# Minibinder mutations against a DUF3310 domain-containing protein

The target is a bacterial DUF3310 domain-containing protein.

Target sequence: MSALEKQVGGGHYRVGGIQPVQYAEANELRFLEACVVKRVTRHNREGGKGRQDIEKAIHELQLLLELRYGGES

Starting binder sequence: DDEEPDLPEAVKLRRRIKKRILKELKRLIKEAKKKLKKSIGAKKAAKVVKALKFLRESFEDWYSEDDLPLVSTKEILKDREAVLEDFEIVINQ

Structure prediction before any mutation:
């Protein structure tokens, strides 16, 4: 059993051993990208918001598309 | 005689910093609304303001109460800078 599996404290995001905040930092995600990762990770877990998380992730992706790619269509 | 980690105090500090950042973003949105109404008109300003309000909501949701024990102050402040960068891009489109 690795030390990572024995982490002290922590919330409902420990499944898989990597928290969304840690993933976002390690990969230098931009803010909206990080938000989407968190929602996709948690929507169907304890503390997740289900449909609302998915709907908000779609909105965050739409805003990201507009900000970074001009919102073309 | 062991001194406990001050994790509860660290969480209180992180919560306080999160609240301060949210208040800062709210103030910036109000300032942007006034400036944009004058420069690009009320209708276009409302679209920009809606996007800024959504960014603020995303920041609030990113750091829920369950996340505060897991993050450092350094990470919260780094995300503040990231949100501020997105604010500038949204405002200056």
């Amino acid at each position: 059993m690795s030390a990572l599996e024995k982490q002290v404290g922590g919330g409902h995001y420990r499944v898989g051993g990597i928290q969304p905040v840690q993933y976002a930092e390690a990969n230098e995600l931009r803010f909206l990208e990080a938000c989407v990762v968190k929602r996709v990770t948690r929507h169907n877990r304890e503390g997740g918001k289900g449909r609302q998380d998915i709907e908000k992730a779609i909105h965050e992706l739409q805003l990201l598309l507009e900000l970074r790619y001009g919102g073309e269509s | 005689d062991d001194e406990e980690p001050d994790l509860p105090e660290a969480v209180k500090l992180r919560r306080r910093i999160k609240k301060r950042i949210l208040k800062e973003l709210k103030r910036l949105i109000k300032e942007a609304k006034k400036k944009l109404k004058k420069s690009i008109g009320a209708k276009k300003a409302a679209k920009v303001v809606k996007a800024l309000k959504f960014l603020r909501e995303s920041f609030e949701d990113w750091y829920s109460e369950d996340d505060l024990p897991l993050v450092s102050t350094k990470e919260i402040l780094k995300d503040r800078e990231a949100v501020l960068e997105d604010f500038e891009i949204v405002i200056n489109q």

All structures here are predicted, and every change in binding is computed from them rather than measured.

## Binder helices 2 and 3 and the loop between them

What happens when L70→D puts a negative charge in the binder's helix 3?

The modelled interface stays about the same. Leucine only grazes the target's Q19, and aspartate only grazes Q19 and V21, so there seems little to lose or gain. The starting design remains the current lead.

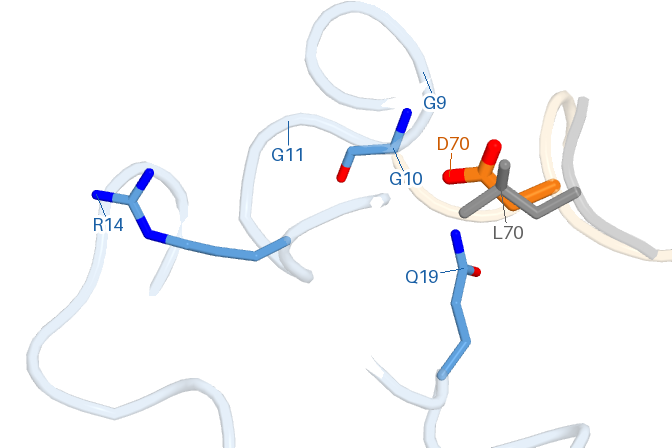
L70→D near target R14 and Q19, with the old side chain gray, the new one orange and target residues blue. In every panel, a dashed line is a polar contact in that particular model; the text goes by what most predictions agree on, which may be fewer bonds.

Does adding a methyl group in the loop, through S64→T, matter?

It leaves the modelled interface much as it was. Threonine keeps the hydroxyl and trades a glancing contact with target K38 for an equally faint one with R42. Serine stays.

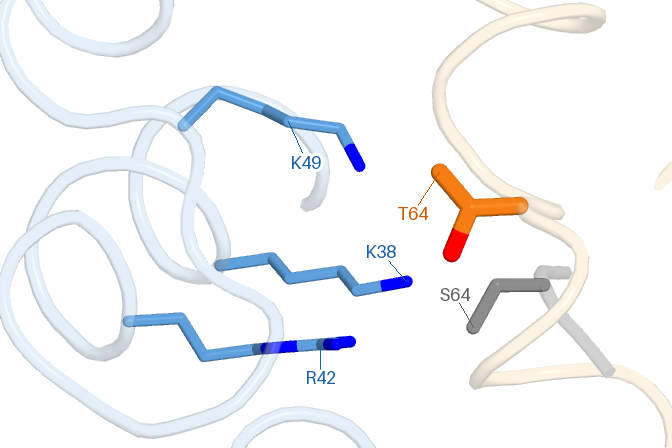
S64→T beside target K38, R42 and K49.

How does S58→F, an aromatic ring in place of a serine in helix 2, fare?

The modelled interface deteriorates, and the mutant is dropped. Serine rests against target F31 and hydrogen-bonds to E60. Phenylalanine cannot make that bond and may be too bulky here, but its placement is too uncertain to confirm either explanation.

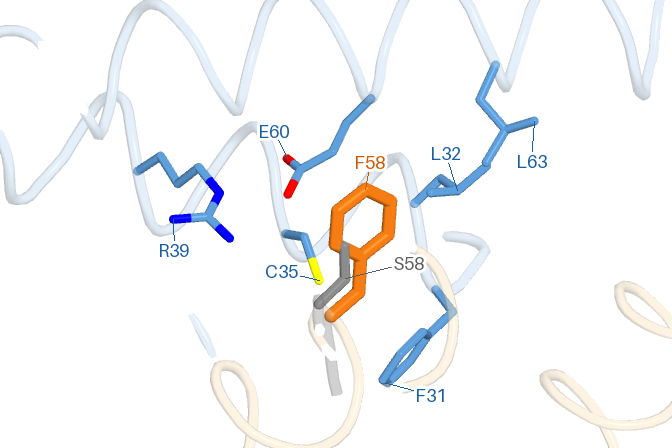
S58→F among target F31, L32, C35, R39, E60 and L63.

One residue along, what does the larger ring of F59→W do?

The modelled interface holds steady. Either ring lies against target F31, and tryptophan finds no further partner. The current lead keeps F59.

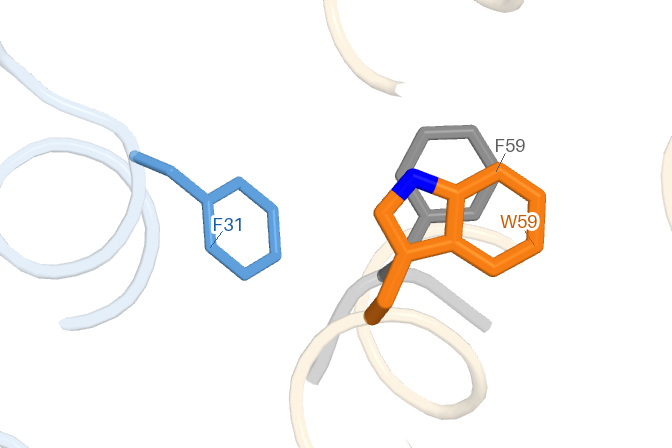
F59→W next to target F31.

## Binder helix 4 and the loop before it

What follows from reversing a charge in helix 4 with E75→R?

The modelled interface improves greatly, and this mutant becomes the current lead. Glutamate merely brushes target V21, whereas arginine lies along A24 and E25 and hydrogen-bonds to the backbone of A24 and L29. Arginine can donate hydrogen bonds to backbone carbonyls, which a charged glutamate cannot, and its positive charge probably suits the neighbouring target E25.

Other contacts appear too: binder D61 meets target R39, binder S64 hydrogen-bonds to target K38, and binder D67 settles against target V21. The benefit may therefore extend beyond the arginine itself.

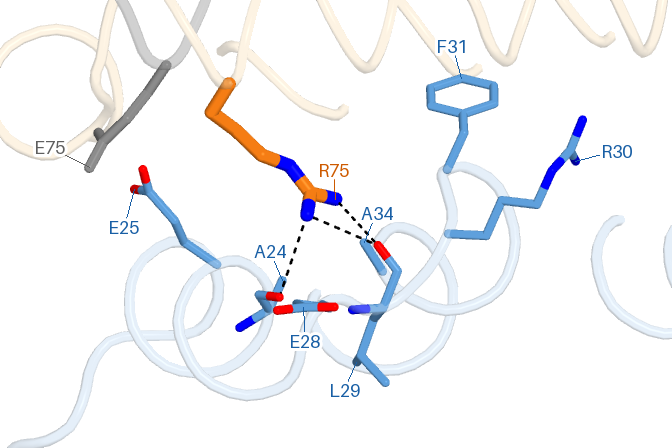
E75→R with target A24, E25, L29 and their neighbours.

Further along helix 4, what is the effect of A82→E?

The modelled interface is essentially unchanged. Alanine touches target R30 and hydrogen-bonds to it through the backbone. Glutamate forms a salt bridge with R30 and a hydrogen bond to the backbone of target F31, while binder K78 gains one to the backbone of target L29. However, binder D86 loses its own bridge to R30, so the gains may largely be an exchange. Alanine is retained.

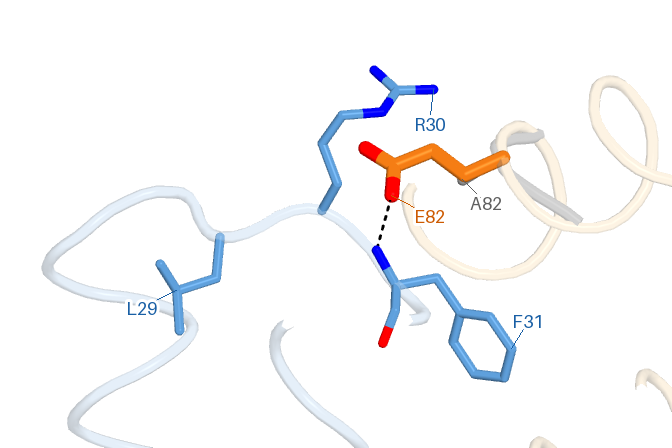
A82→E beside target L29, R30 and F31.

How does the loop respond to a longer polar side chain, S72→Q?

With this mutation the modelled interface deteriorates, so S72 stays. Serine hydrogen-bonds to target E25, while glutamine makes no lasting contact with the target. Glutamine can also donate hydrogen bonds, which suggests that serine's short reach is what fits here.

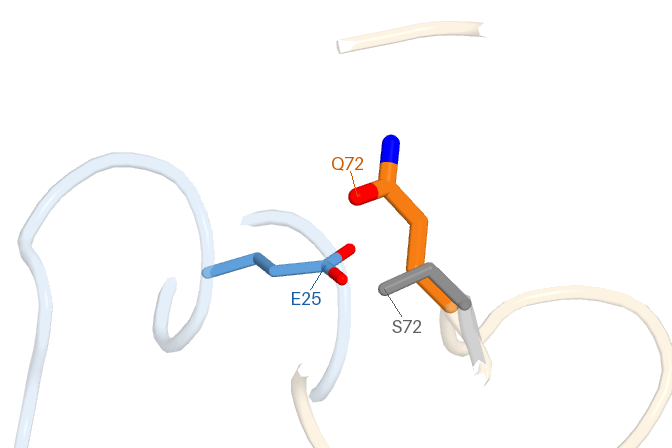
S72→Q next to target E25.

## Around the target's K38

What does S64→H, a ring in the loop after helix 2, bring?

The modelled interface deteriorates, and the mutant is set aside. In the current lead, serine hydrogen-bonds to target K38, which histidine only skims. Threonine was tolerated here, although before that bond appeared, so the position probably prefers a small side chain to a ring.

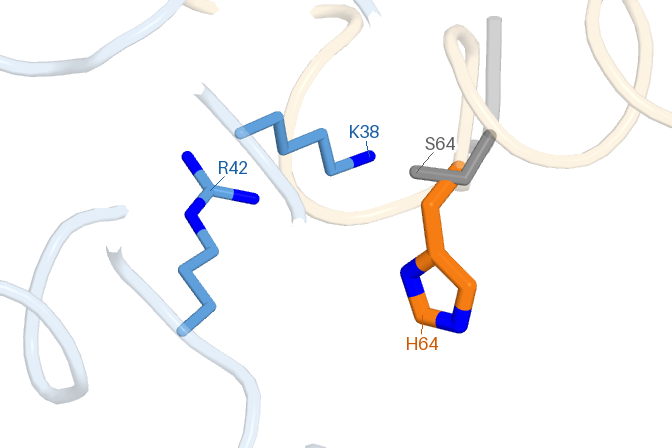
S64→H near target K38 and R42.

What happens when W62→Y exchanges one aromatic residue for another in helix 2?

The modelled interface improves by a large margin, making this mutant, which also carries R75, the current lead. Tryptophan sits among target P20, V21, A24, F31, A34, C35 and K38. Tyrosine gives up P20 and A24 but keeps the rest, along with the hydrogen bond from its backbone to K38.

Elsewhere, binder D61 and R75 no longer press against target R39 and A24 respectively, and binder A82 loses its backbone bond to target R30. These losses do not explain the improvement. The smaller ring may simply fit this mostly nonpolar site with less strain.

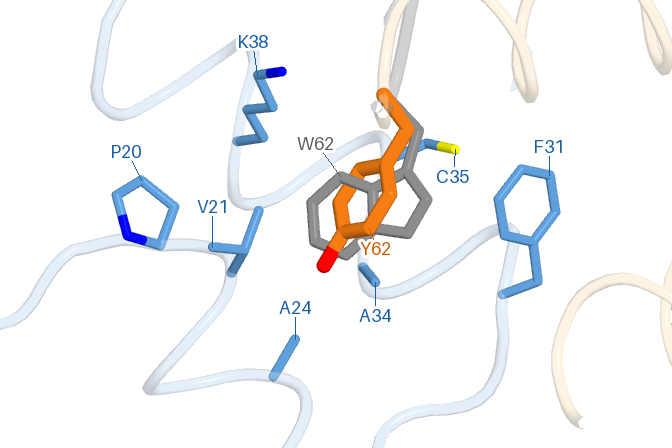
W62→Y among target P20, V21, A24, F31, A34, C35 and K38.

## The target's K56–R68 stretch and V21 patch

How does D86→F, replacing a charge with a ring in helix 4, turn out?

The modelled interface is about level with that of the current lead, which keeps D86. Aspartate touches target L67 and now forms a salt bridge with R68. Phenylalanine gives up the bridge and contacts target L32 as well as L67. Meanwhile binder L55 loses target L32 and binder Y62 loses target F31, so the nonpolar contact seems mostly redistributed.

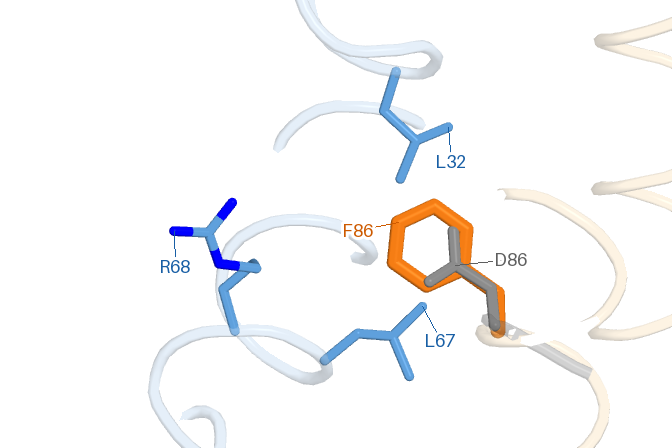
D86→F beside target L32, L67 and R68.

What about a charge reversal in helix 2, E57→R?

It makes no appreciable difference to the modelled interface and is not kept. Neither side chain holds a steady contact with the target. Unlike at position 75, arginine finds no partner here.

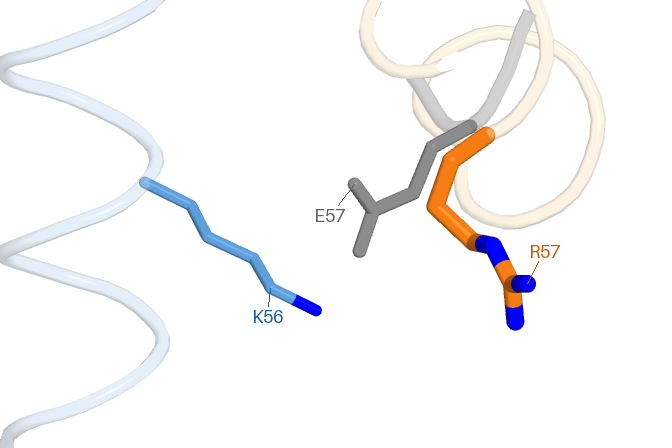
E57→R with target K56.

Does a positive charge in helix 3, from L70→K, change anything?

The modelled interface hardly shifts. In the current lead, leucine lies against target Q19, V21 and Q22. Lysine keeps these contacts and adds a hydrogen bond to Q19, but it also comes near the positive target R42. Attraction and repulsion may cancel, and leucine stays.

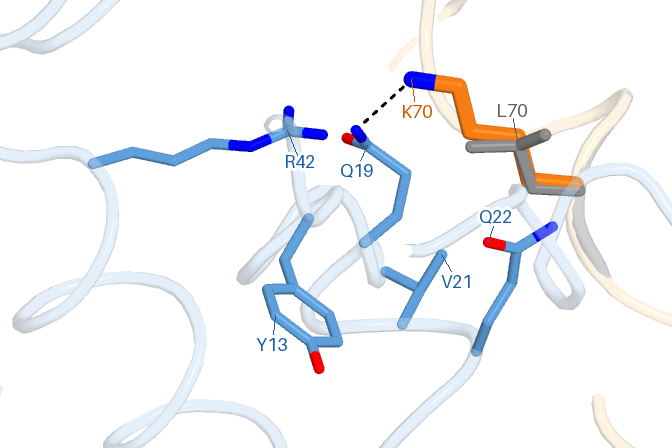
L70→K among target Q19, V21, Q22 and R42.

What comes of trimming away an acidic group in the same helix with D67→A?

The modelled interface is little affected, and D67 is retained. Alanine still touches target V21 but loses aspartate's salt bridge to K38. New contacts may compensate: binder D66 forms a salt bridge with target R42, and binder F54 and D61 meet target K56 and R39 respectively.

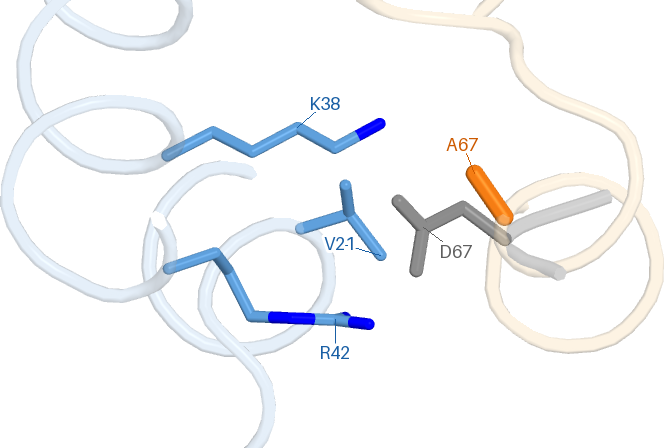
D67→A near target V21, K38 and R42.

How does shortening a branched side chain in helix 4, I89→V, play out?

No real change in the modelled interface results. Valine reaches target L67 as isoleucine does, which apparently suffices even though binder F54 loses contact with target L63. The current lead keeps I89.

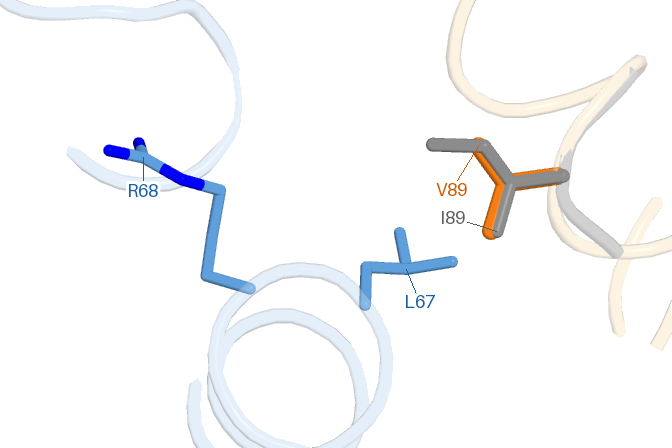
I89→V beside target L67 and R68.

What does L70→Y, an aromatic ring in helix 3, do?

The modelled interface comes out about even, and the mutation is not carried forward. Tyrosine keeps leucine's contacts with target Q19 and Q22 but not V21. Binder D61 gains contact with target R39, while binder S64 loses its hydrogen bond to target K38. That tolerance suggests the lost bond alone may not explain the result of S64→H.

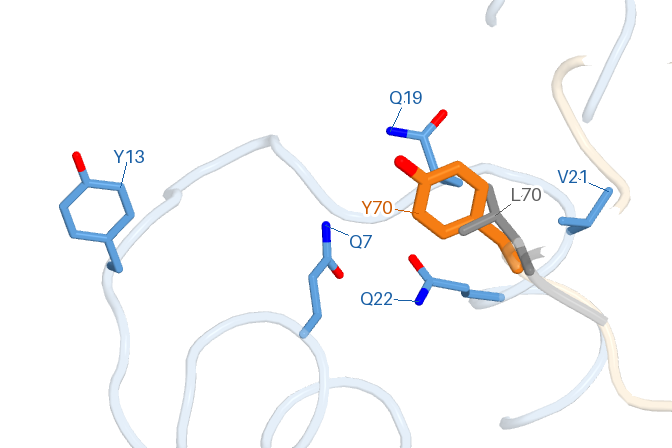
L70→Y among target Y13, Q19, V21 and Q22.

What happens when V71→A shrinks the adjoining loop residue?

The modelled interface remains comparable, and V71 stays. Valine sits against target V21, which alanine scarcely reaches. Binder S58 also loses contact with target F31, binder S64 its bond to target K38, and binder S72 its backbone bond to target E25. The contacts do not explain why this costs so little.

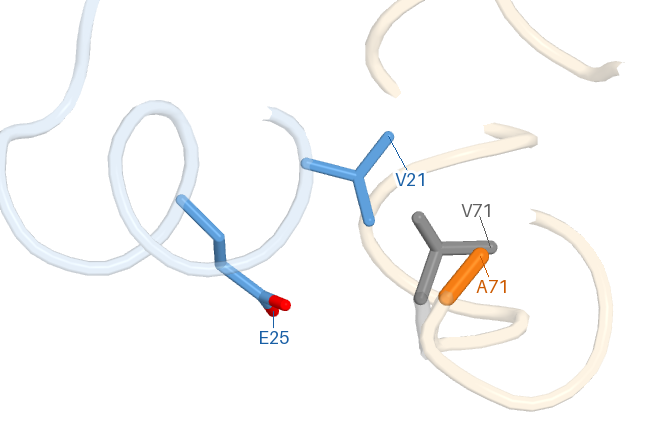
V71→A near target V21 and E25.

How does D86→E, the same charge on a longer side chain in helix 4, compare?

It leaves the modelled interface roughly where it was. Glutamate keeps target L67 and reaches L32 but lacks aspartate's bridge to R68, while binder F54 gains contact with target K56. As with phenylalanine, the bridge appears replaceable. D86 is kept.

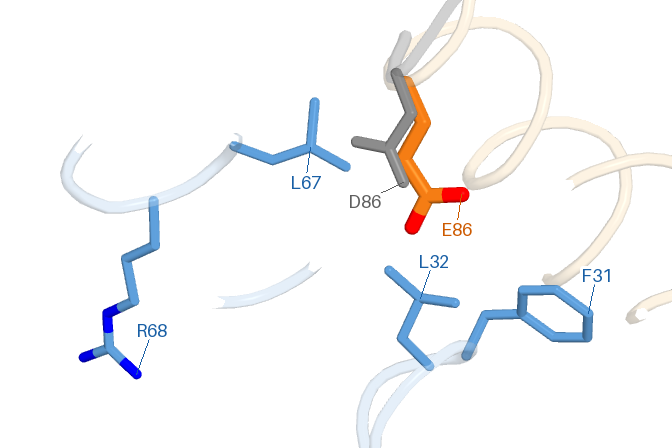
D86→E with target F31, L32, L67 and R68.

What is the effect of F54→L, an aliphatic side chain in place of a ring in helix 2?

The modelled interface is practically the same, and F54 remains. Phenylalanine lies across target H59, E60 and L63, and leucine retains H59 and L63, which seems enough. Elsewhere binder D61 gains contact with target R39, and binder R75 loses its hydrogen bond to the backbone of target A24.

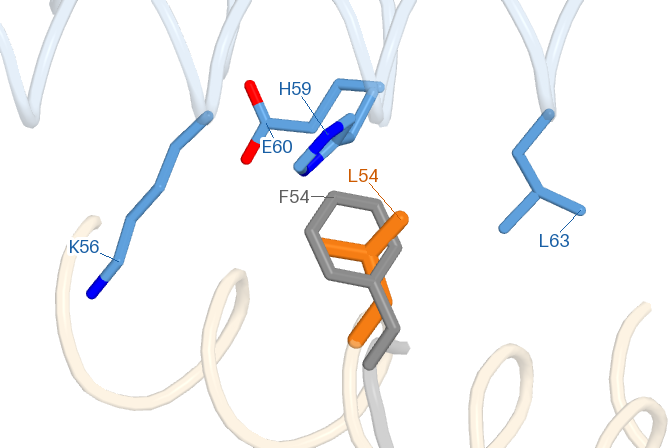
F54→L beside target K56, H59, E60 and L63.

## What this target wants from a binder

The best design overall carries E75→R + W62→Y, and its modelled interface, predicted with confidence, improves greatly on that of the start.

Final binder sequence: DDEEPDLPEAVKLRRRIKKRILKELKRLIKEAKKKLKKSIGAKKAAKVVKALKFLRESFEDYYSEDDLPLVSTKRILKDREAVLEDFEIVINQ

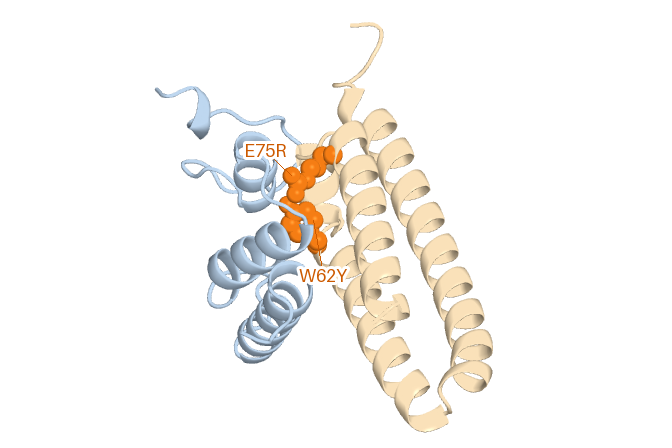
The final complex, with the target pale blue, the binder pale orange and the side chains from E75→R + W62→Y as orange spheres.

The predictions favor arginine at binder position 75, where it reaches the backbone of target A24 and L29, and tyrosine over tryptophan at 62, against target V21, F31, A34, C35 and K38. They also favor small hydroxyl-bearing residues at 58, 64 and 72, where serines hydrogen-bond to target E60, K38 and E25 respectively. Bulky replacements are the thing to avoid there, since the modelled interface deteriorates with phenylalanine at 58, histidine at 64 and glutamine at 72.

Around these positions, nonpolar binder residues at 54, 59 and 89 cover target L63, F31 and L67 respectively, with some freedom in size. Positions 57, 67, 70, 71, 82 and 86 tolerate the single mutations tried, without predicted gain. Adding a salt bridge or a larger ring is not enough in itself: the predictions favor side chains whose size and hydrogen-bonding groups match the surface they face.